Substitutions in an antibody Fv against TusB

The target was the sulfurtransferase complex subunit TusB from Acinetobacter: MKSNQTLYLVQSTYAHTDAALNKLLQIHTMHDAIILMGDSVLFAEDQRLMHLENIYILENDAEILVSNLPTHIQCIHYAQFADLILNFTRSISLK

The starting Fv, numbered sequentially along each chain: VH: QITLKESGPTLVKPTQTLTLTCTFSGFSLSTFGVKVSWIRQPPGKALEWLASINFLDKKNNNPSLKSRLTVTKDTSKNQVVLTMTNMDPVDTATYYCARSAPTDDGEYSLDIWGQGTLVTVSS VL: DIQMTQSPSSLSTSVGDRVTITCRASQDVYINVAWYQQKPGKAPKLLIYAASNLASGVASRFSGSGSGTDFTFTISSLQPEDVATYFCQQKEKGLLTFGQGTKLEIK

In silico complex, binder last:
Amino acid sequence: MKSNQTLYLVQSTYAHTDAALNKLLQIHTMHDAIILMGDSVLFAEDQRLMHLENIYILENDAEILVSNLPTHIQCIHYAQFADLILNFTRSISLK
Amino acid sequence: QITLKESGPTLVKPTQTLTLTCTFSGFSLSTFGVKVSWIRQPPGKALEWLASINFLDKKNNNPSLKSRLTVTKDTSKNQVVLTMTNMDPVDTATYYCARSAPTDDGEYSLDIWGQGTLVTVSS
Amino acid sequence: DIQMTQSPSSLSTSVGDRVTITCRASQDVYINVAWYQQKPGKAPKLLIYAASNLASGVASRFSGSGSGTDFTFTISSLQPEDVATYFCQQKEKGLLTFGQGTKLEIK
């Protein structure tokens, strides 16, 4: 049975990601899932994300990162992304 | 009803590889947020986490044991397998598998444990 | 690498007494601390999660508090069935570390 879980898609440009993360933290709960996409992946080491669970990055997007992904973030391929989204009936895009 | 049970050899010689299987029922490792972890406890000593595997195949190993550990899953068989190489008498312990799943508060605690299996490493 | 330093290592007290056990994390772990009870020959049992929440079916005499680095586990009125070893555990960033344990006995 699915509860009130939400999938958040952070699709903002680099310049808008700071504001997107602030909004995310206002509405997010700890059992929700977060996917960083596009340029937003450059915020993977942001302190606002440090204690959160269920943070994911698509492998294609992770290619722009110079360093290794933080241990609390999971890199996923497209098949895993598809499996992940099937767990949610609600998603919100933050641009 | 959620259960987990550890199975495998109870006696292993030094330098051999230990393979343990956790067979579980009442939940699926394909469910969002679910993890299975391996924990050991030497007789009379503290608990030590070994490895975890989540529903999307993310694996985390205890860094102090480095590359000795391999954890894999077979979701269709409801099994998680731990492999630990180069066993030594100091590795004698009870080995547990345990489940964690997210609560409404987002906590991933080891809420259901198997009964454990004692593995003795001796010549 | 986060260490959990648990104290005391053993404790002997009377039925009805208040029991307090502490854990200190070597780094900020927010509220990501759980407490387990283990009786001899048995698997550990989850009592407290997220520092302060009672696990399902756990008696209300058990409680937890803390955040950051300092955490406290309390039994408000010790019962005979509470004789066990108690462990704290952190789970920051997908890595788990247990405290050394506190053996609780009845005088």
């Amino acid at each position: 049975m699915k509860s009130n879980q939400t999938l958040y898609l952070v699709q903002s440009t680099y310049a808008h990601t700071d504001a997107a993360l602030n909004k995310l933290l206002q509405i997010h709960t700890m059992h929700d899932a977060i996917i960083l996409m596009g340029d937003s992946v450059l915020f993977a080491e942001d302190q606002r994300l440090m204690h959160l669970e269920n943070i994911y990055i698509l492998e294609n997007d992770a290619e722009i990162l110079v360093s290794n992904l933080p241990t609390h973030i999971q890199c996923i391929h497209y098949a895993q992304f598809a499996d992940l989204i099937l767990n949610f009936t609600r998603s919100i895009s933050l641009k | 009803q959620i259960t987990l049970k550890e199975s495998g050899p109870t006696l292993v010689k030094p330098t051999q590889t230990l393979t343990l299987t956790c067979t579980f029922s009442g939940f699926s490792l394909s469910t969002f947020g679910v993890k299975v972890s391996w924990i050991r406890q030497p007789p009379g000593k503290a608990l030590e986490w070994l490895a975890s595997i989540n529903f999307l195949d993310k694996k985390n190993n205890n860094p102090s044991l480095k590359s000795r550990l391999t954890v894999t899953k077979d979701t269709s068989k409801n099994q998680v397998v731990l492999t630990m190489t180069n066993m030594d008498p100091v590795d004698t312990a009870t080995y547990y598998c345990a489940r964690s799943a997210p609560t409404d508060d987002g906590e991933y605690s080891l809420d259901i444990w198997g009964q454990g299996t004692l593995v003795t490493v001796s010549s | 690498d986060i260490q959990m330093t648990q104290s005391p290592s053993s404790l002997s007290t009377s039925v009805g007494d208040r029991v307090t056990i502490t854990c200190r994390a070597s780094q900020d772990v927010y509220i990501n601390v759980a407490w387990y009870q283990q009786k001899p020959g048995k698997a550990p049992k989850l009592l407290i999660y997220a520092a302060s929440n009672l696990a399902s079916g756990v008696a209300s005499r058990f409680s937890g508090s803390g955040s950051g680095t300092d955490f406290t586990f309390t039994i408000s009125s010790l019962q005979p069935e509470d004789v066990a070893t108690y462990f704290c555990q952190q789970k920051e960033k997908g890595l788990l570390t247990f405290g050394q344990g506190t053996k609780l006995e009845i005088k």

All structures were computed, and every statement about binding rests on a prediction of the interface, with nothing measured.

The first mutant, heavy Phe32Val + heavy Asp104His, ranked lower than the starting design, which remained the incumbent. In CDR-H1, heavy Phe32 had lain against target Gln5, Ala33, Asn54, Leu84, Asn87 and Phe88, with a backbone hydrogen bond to Asn87. Valine kept only the packing on target Asn87 and Phe88, suggesting it was too small for this patch. In CDR-H3, heavy His104 traded a backbone hydrogen bond to target His31 for a bond to target Asn4.

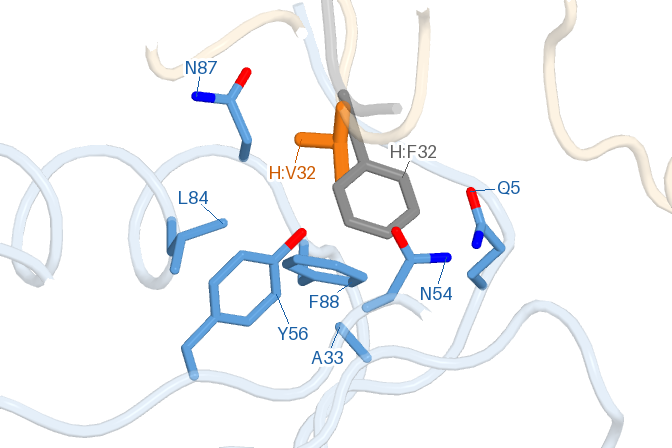
Heavy Phe32Val, with the old side chain gray, the new one orange, and target residues including Leu84, Asn87 and Phe88 blue. In every panel, a dashed line is a polar contact in that particular model; the text follows the consensus of the predictions, so the two can differ.

Heavy Asn54His + heavy Phe55Gly + light Tyr30Asp ranked far lower. Previously, heavy Asn54 had hydrogen-bonded to target Gln74, heavy Phe55 had covered target Leu84, and light Tyr30 had rested on target His51. Removing both aromatic rings plausibly cost packing, but the mutant could not be placed reliably, so its contacts were unknown.

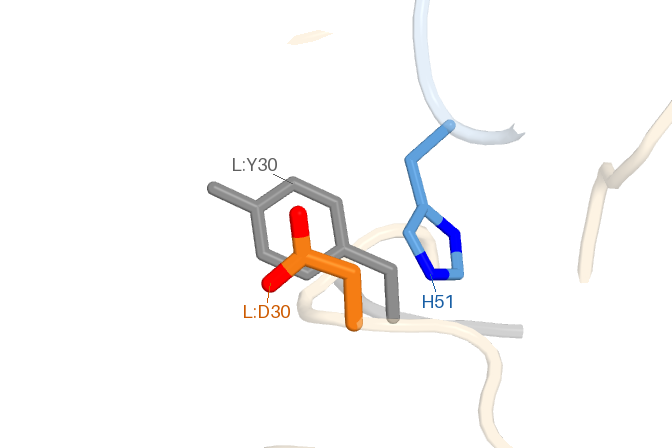
Light Tyr30Asp beside target His51.

The ranking was essentially unchanged by heavy Asp104Gly + heavy Gly106Glu, and the incumbent stayed. Heavy Gly104 lost the backbone hydrogen bond to target His31, while heavy Glu106 found no steady partner. This stretch of CDR-H3 appeared to contribute little.

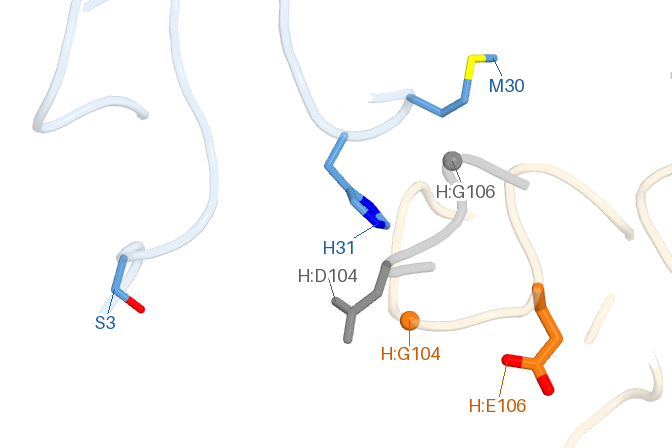
Heavy Asp104Gly + heavy Gly106Glu near target Ser3, Met30 and His31.

With heavy Phe32Gln + heavy Lys58Leu, the design ranked far lower and had no dependable pose. Glutamine put a flexible polar group where the ring had met target Ala33, Leu84 and Phe88, and leucine replaced a CDR-H2 lysine that had leaned on target Gln74. Either could have been responsible.

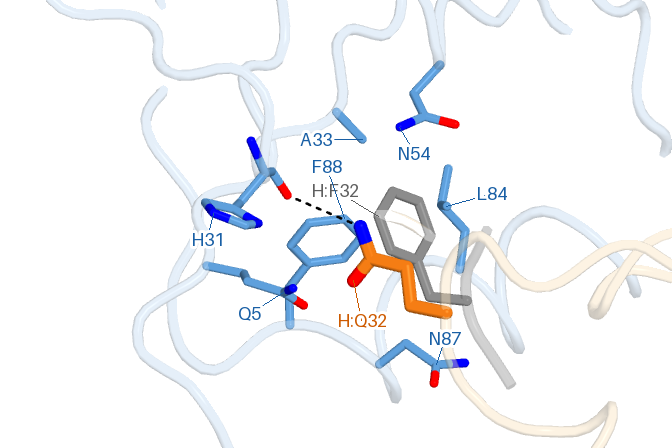
Heavy Phe32Gln among target Gln5, Ala33, Leu84 and Phe88.

Heavy Lys58Thr + heavy Tyr108Phe + light Tyr30Ile also ranked far below the incumbent. Heavy Tyr108 in CDR-H3 had packed against target Glu53 and hydrogen-bonded to target Asn54, probably through the hydroxyl that phenylalanine lacks. The other substitutions shortened side chains facing target Gln74 and His51. The new pose was too uncertain to show which loss mattered.

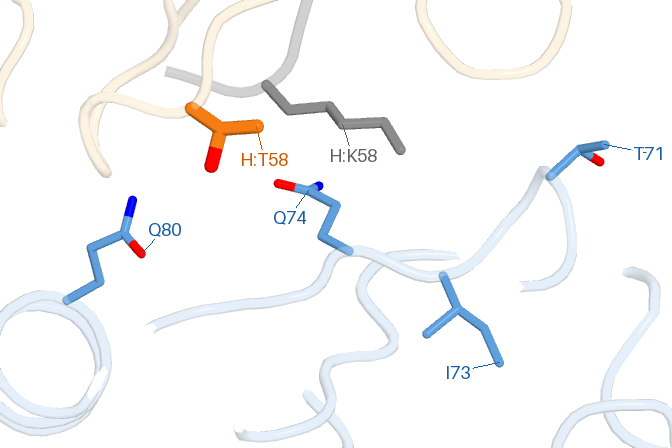
Heavy Lys58Thr with target Thr71, Ile73, Gln74 and Gln80.

A mutant carrying heavy Tyr108Arg + light Tyr30Arg + light Glu92Arg ranked lower. Both light-chain arginines still lay against target His51, and light Arg92 also reached target Met50, but the glutamate's hydrogen bond to that histidine was gone. Heavy Arg108 only grazed target Glu53 and Asn54, so a complementary charge did not reproduce the tyrosine's contacts.

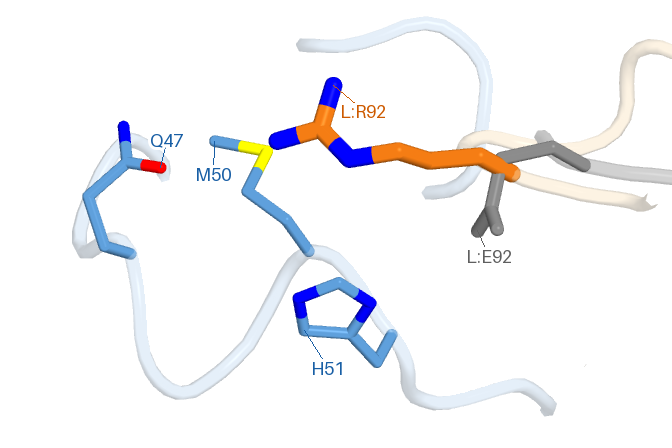
Light Glu92Arg near target Gln47, Met50 and His51.

Heavy Phe32Asp + heavy Asp105Pro + heavy Tyr108Leu ranked much lower. Heavy Asp32 kept just a glancing contact with target Asn87, as might be expected of a carboxylate facing a partly hydrophobic patch. Heavy Leu108 still met target Glu53 but lost the bond to target Asn54, and heavy position 105 remained peripheral. Elsewhere, light Lys91 lost its salt bridge to target Glu53, and light Lys93 came off target His72.

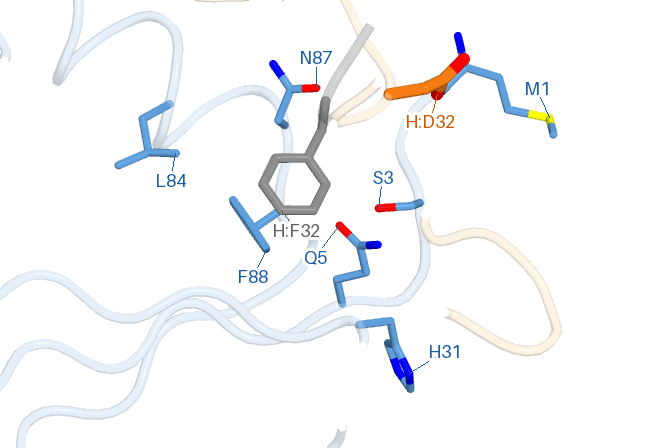
Heavy Phe32Asp with target Gln5, Leu84, Asn87 and Phe88.

Heavy Lys58His + light Val29Ala ranked higher and became the incumbent. The histidine kept lysine's packing on target Gln74 and added a hydrogen bond to the backbone of target Thr71, which heavy Asn60 now bonded as well. Light Ala29 in CDR-L1 gave up a faint contact with target His51. The CDR-H2 bonds seemed the likelier cause, although the substitutions were not tested separately.

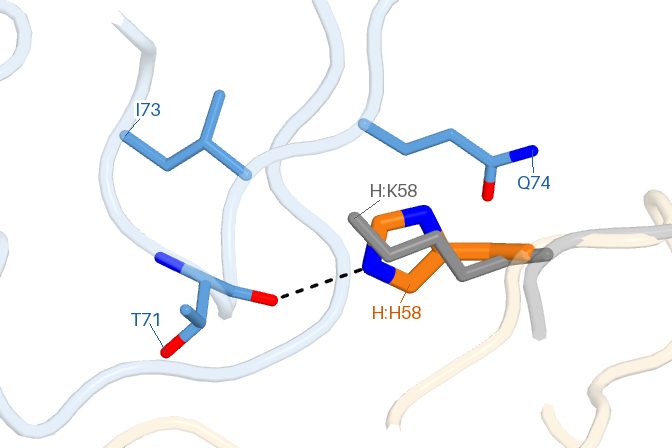
Heavy Lys58His beside target Thr71, Ile73 and Gln74.

Against that design, heavy His58Gln + heavy Asp104Thr + light Lys93Asn ranked lower. Glutamine bonded to the target backbone at Cys75 instead of Thr71. In CDR-L3, light Lys93 had packed on target Met50 and His72 and bonded through its backbone to target Thr71, whereas asparagine merely rested on that threonine. Heavy Thr104 stayed marginal, and the salt bridge from heavy Lys35 to target Glu53 disappeared.

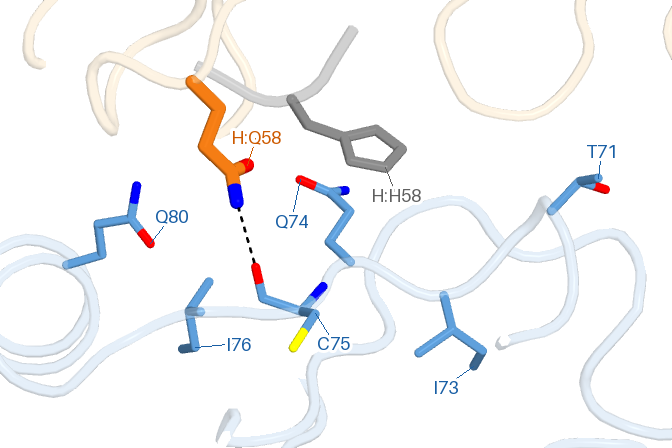
Heavy His58Gln with target Thr71, Gln74 and Cys75.

Heavy Leu56Asn + heavy Pro102Ser + heavy Gly106Ser ranked below the incumbent too. In CDR-H2, leucine had packed against target Tyr56 and Leu84, with backbone hydrogen bonds to target Gln74 and Gln80. Of these, asparagine engaged only Gln74, to which heavy Asn54 lost its bond. Heavy Ser102 and Asp104 gained hydrogen bonds to target His31, apparently without compensating, and heavy Ser106 made no lasting contact.

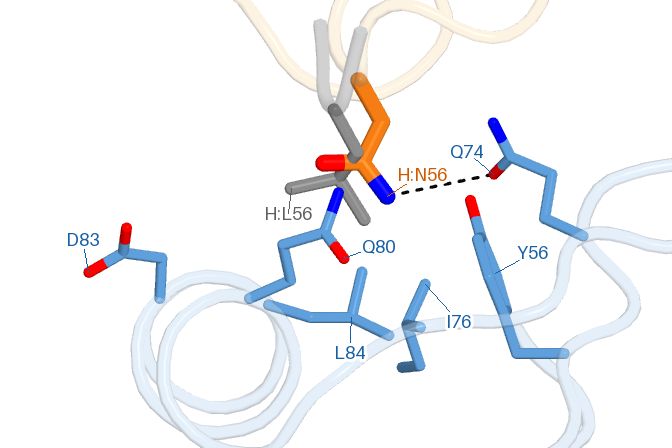
Heavy Leu56Asn among target Tyr56, Gln74, Gln80 and Leu84.

The mutant heavy Phe55Trp + light Tyr30Gly + light Asn32Val ranked higher, and all three substitutions were carried forward. Tryptophan, an aromatic that can also donate a hydrogen bond, stayed on target Leu84 and bonded to target Tyr56. Contacts around target His51 were rearranged: light Gly30 hardly reached it, light Val32 replaced a hydrogen bond with packing, light Glu92 lost its bond, and the backbone of light Asp28 gained one. Heavy Tyr108 also picked up target Met30, so the gain could not be assigned to one site.

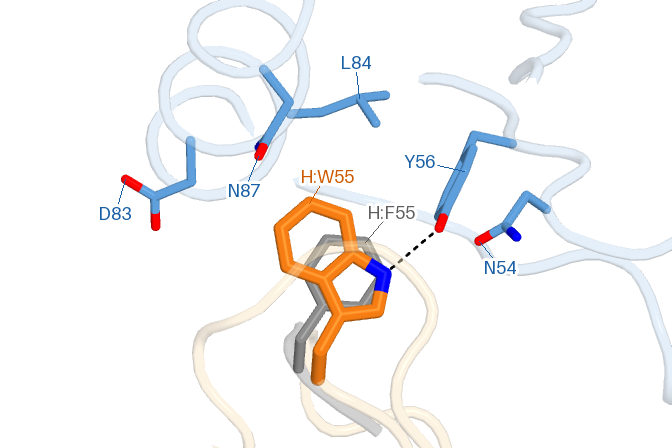
Heavy Phe55Trp with target Asn54, Tyr56, Leu84 and Asn87.

Heavy Leu56Asn + heavy Gly106Ser + light Glu92Tyr ranked higher still and took over as incumbent. Light Tyr92 kept the packing on target Met50 and His51 and added a hydrogen bond to target Gln47. Heavy Asn56 lay against target Tyr56 and bonded to target Gln74 through both backbone and side chain, while heavy Ser106 stayed out of contact. Heavy Trp55 gained a bond to target Asn54, though heavy Phe32 left target Leu84 and Asn87. Both heavy substitutions had already appeared in a lower-ranked mutant, so the difference may have come from the tyrosine, the changed background or the retention of heavy Pro102.

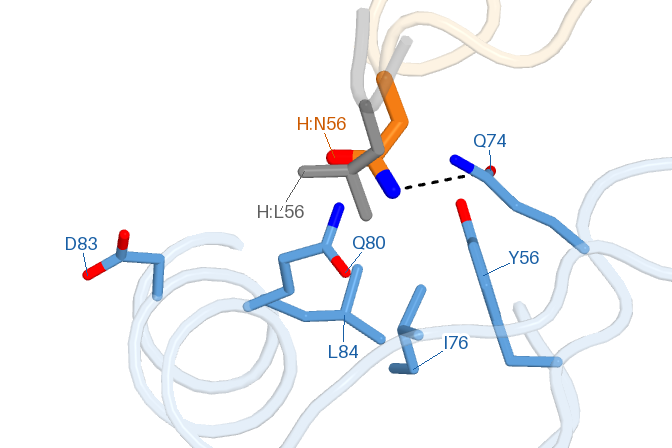
Heavy Leu56Asn near target Tyr56, Gln74, Ile76 and Gln80.

A lower rank followed heavy Thr103Tyr + light Lys93Ser. Serine preserved the backbone hydrogen bonds to target Met50 and Thr71 and made its own bonds to target Thr71 and His72. It lacked the lysine's salt bridge to target Glu45 and its packing on target Met50 and His72, suggesting that length and charge mattered here. Heavy Tyr103 found no stable contact.

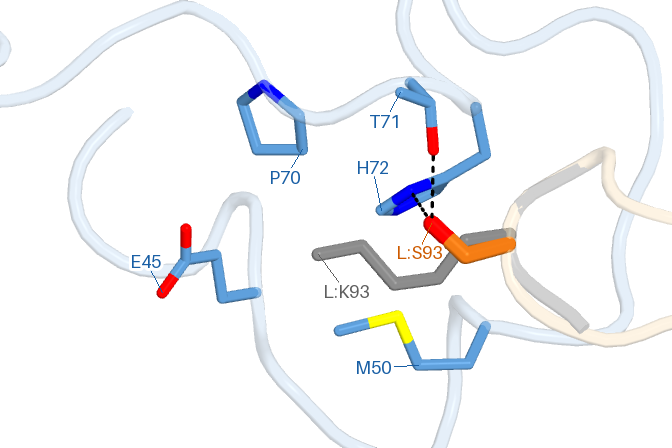
Light Lys93Ser with target Glu45, Met50, Thr71 and His72.

Heavy Gly33Leu + light Val32Leu ranked lower. Heavy Leu33 settled on target His31 and Asn54, but neighbouring heavy Phe32 lost those same residues while regaining target Asn87, as though the added bulk had displaced it. Heavy His58 also lost its bond to target Thr71. Light Leu32 met target His51 as valine had.

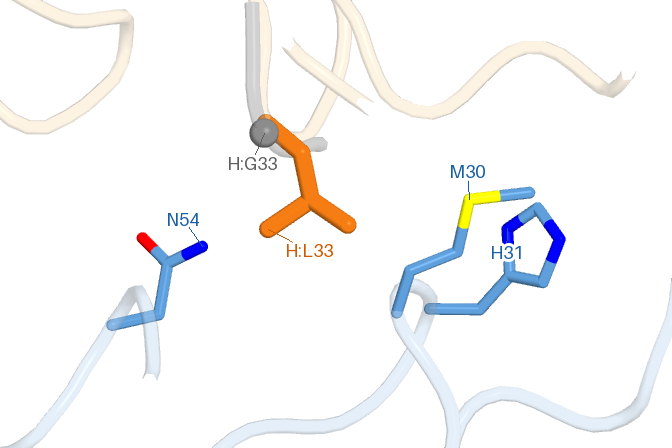
Heavy Gly33Leu beside target Met30, His31 and Asn54.

With heavy Asn56Thr + heavy Thr103Leu + light Gly30Glu, the design ranked far lower and the pose shifted. Heavy Thr56 kept a hydrogen bond to target Gln74 but lost the backbone bond, and it packed on target Ile76 in place of Tyr56. Light Glu30 now lay against target Met30, and heavy Leu103 brushed target Met1. The salt bridge between heavy Lys35 and target Glu53 broke. The contacts did not reveal which substitution drove the shift.

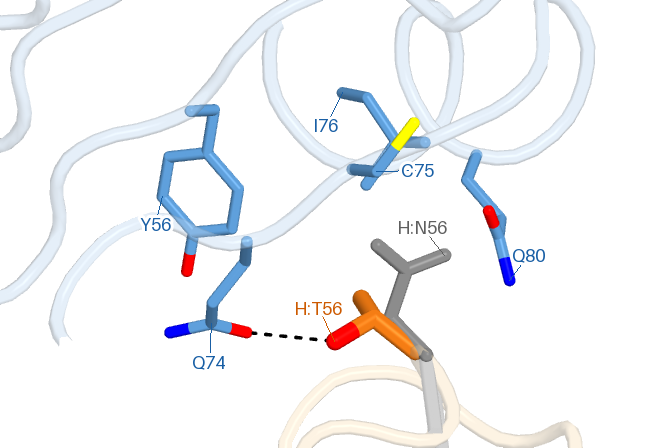
Heavy Asn56Thr, with the old binder laid onto the new pose, near target Tyr56, Gln74 and Ile76.

Heavy His58Lys + heavy Tyr108Gly ranked far below the incumbent. Glycine gave up the tyrosine's packing on target Met30 and Glu53 and its hydrogen bonds to target Asn54 and the Met30 backbone. The restored lysine kept the bond to target Thr71 and the packing on Gln74, but lost target His72 and Ile73. The missing tyrosine was probably the greater cost.

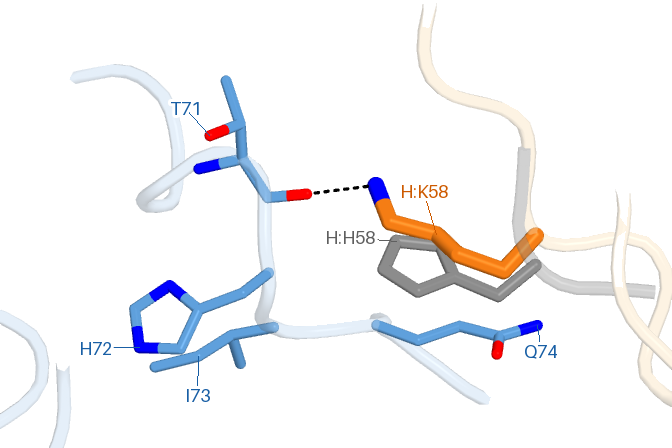
Heavy His58Lys along target Thr71, His72, Ile73 and Gln74.

Heavy Trp55Phe + heavy Asp104Glu + light Ala29Ser ranked about level with the incumbent and was not adopted. Phenylalanine held on to target Leu84 but lost target Asn54 and Asn87, while the longer heavy Glu104 packed on target Met30 and bonded to target His31. Light Ser29 remained at the fringe. Either the changes offset each other or the tryptophan's extra contacts mattered little.

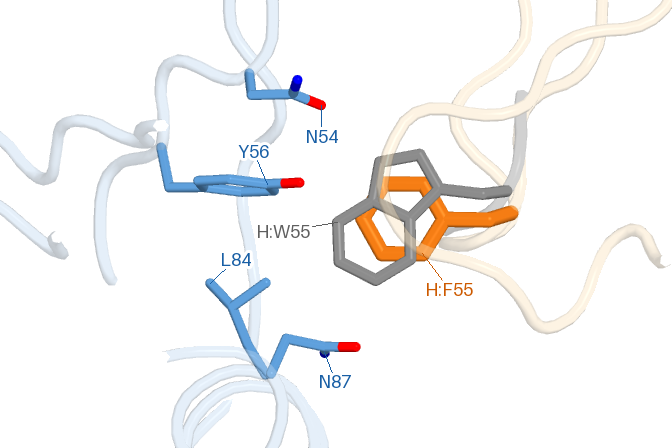
Heavy Trp55Phe with target Asn54, Tyr56, Leu84 and Asn87.

The best design overall carried heavy Phe55Trp + Leu56Asn + Lys58His + Gly106Ser and light Val29Ala + Tyr30Gly + Asn32Val + Glu92Tyr. It ranked far higher than the start, and its interface was predicted with confidence.

Its sequence: VH: QITLKESGPTLVKPTQTLTLTCTFSGFSLSTFGVKVSWIRQPPGKALEWLASINWNDHKNNNPSLKSRLTVTKDTSKNQVVLTMTNMDPVDTATYYCARSAPTDDSEYSLDIWGQGTLVTVSS VL: DIQMTQSPSSLSTSVGDRVTITCRASQDAGIVVAWYQQKPGKAPKLLIYAASNLASGVASRFSGSGSGTDFTFTISSLQPEDVATYFCQQKYKGLLTFGQGTKLEIK

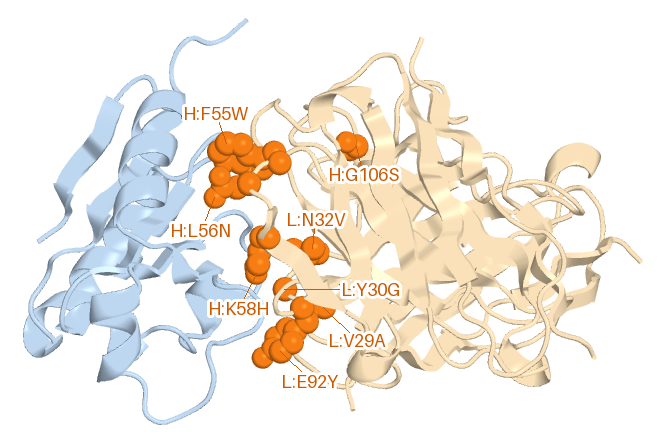
The final complex, with TusB pale blue, the Fv pale orange, and side chains that differ from the start as orange spheres.

For a binder to TusB, the predictions favored aromatic anchors on the heavy chain: Phe32 against target Gln5, His31, Asp32, Asn54 and Phe88, and heavy Tyr108 combining packing with hydrogen bonds around target Met30, Glu53 and Asn54. Every mutant that replaced either ranked lower, though always with other substitutions present. Heavy position 55 suited tryptophan or phenylalanine over target Leu84. Beside it, the favored side chains were polar, with heavy Asn56 bonding to target Gln74 and heavy His58 and Asn60 to the backbone of target Thr71.

On the light chain, the predictions favored Val32 and Tyr92 around target His51, with the tyrosine reaching target Gln47. They also favored lysines opposite the target's acids: heavy Lys35 and light Lys91 at target Glu53, and light Lys93 at target Glu45. Heavy positions 103 to 106 appeared to offer little. The changes to avoid, on this evidence, were stripping the aromatic anchors or replacing them with charges, crowding heavy Phe32 with bulk at heavy position 33, shortening light Lys93, and disturbing the salt bridges to target Glu53.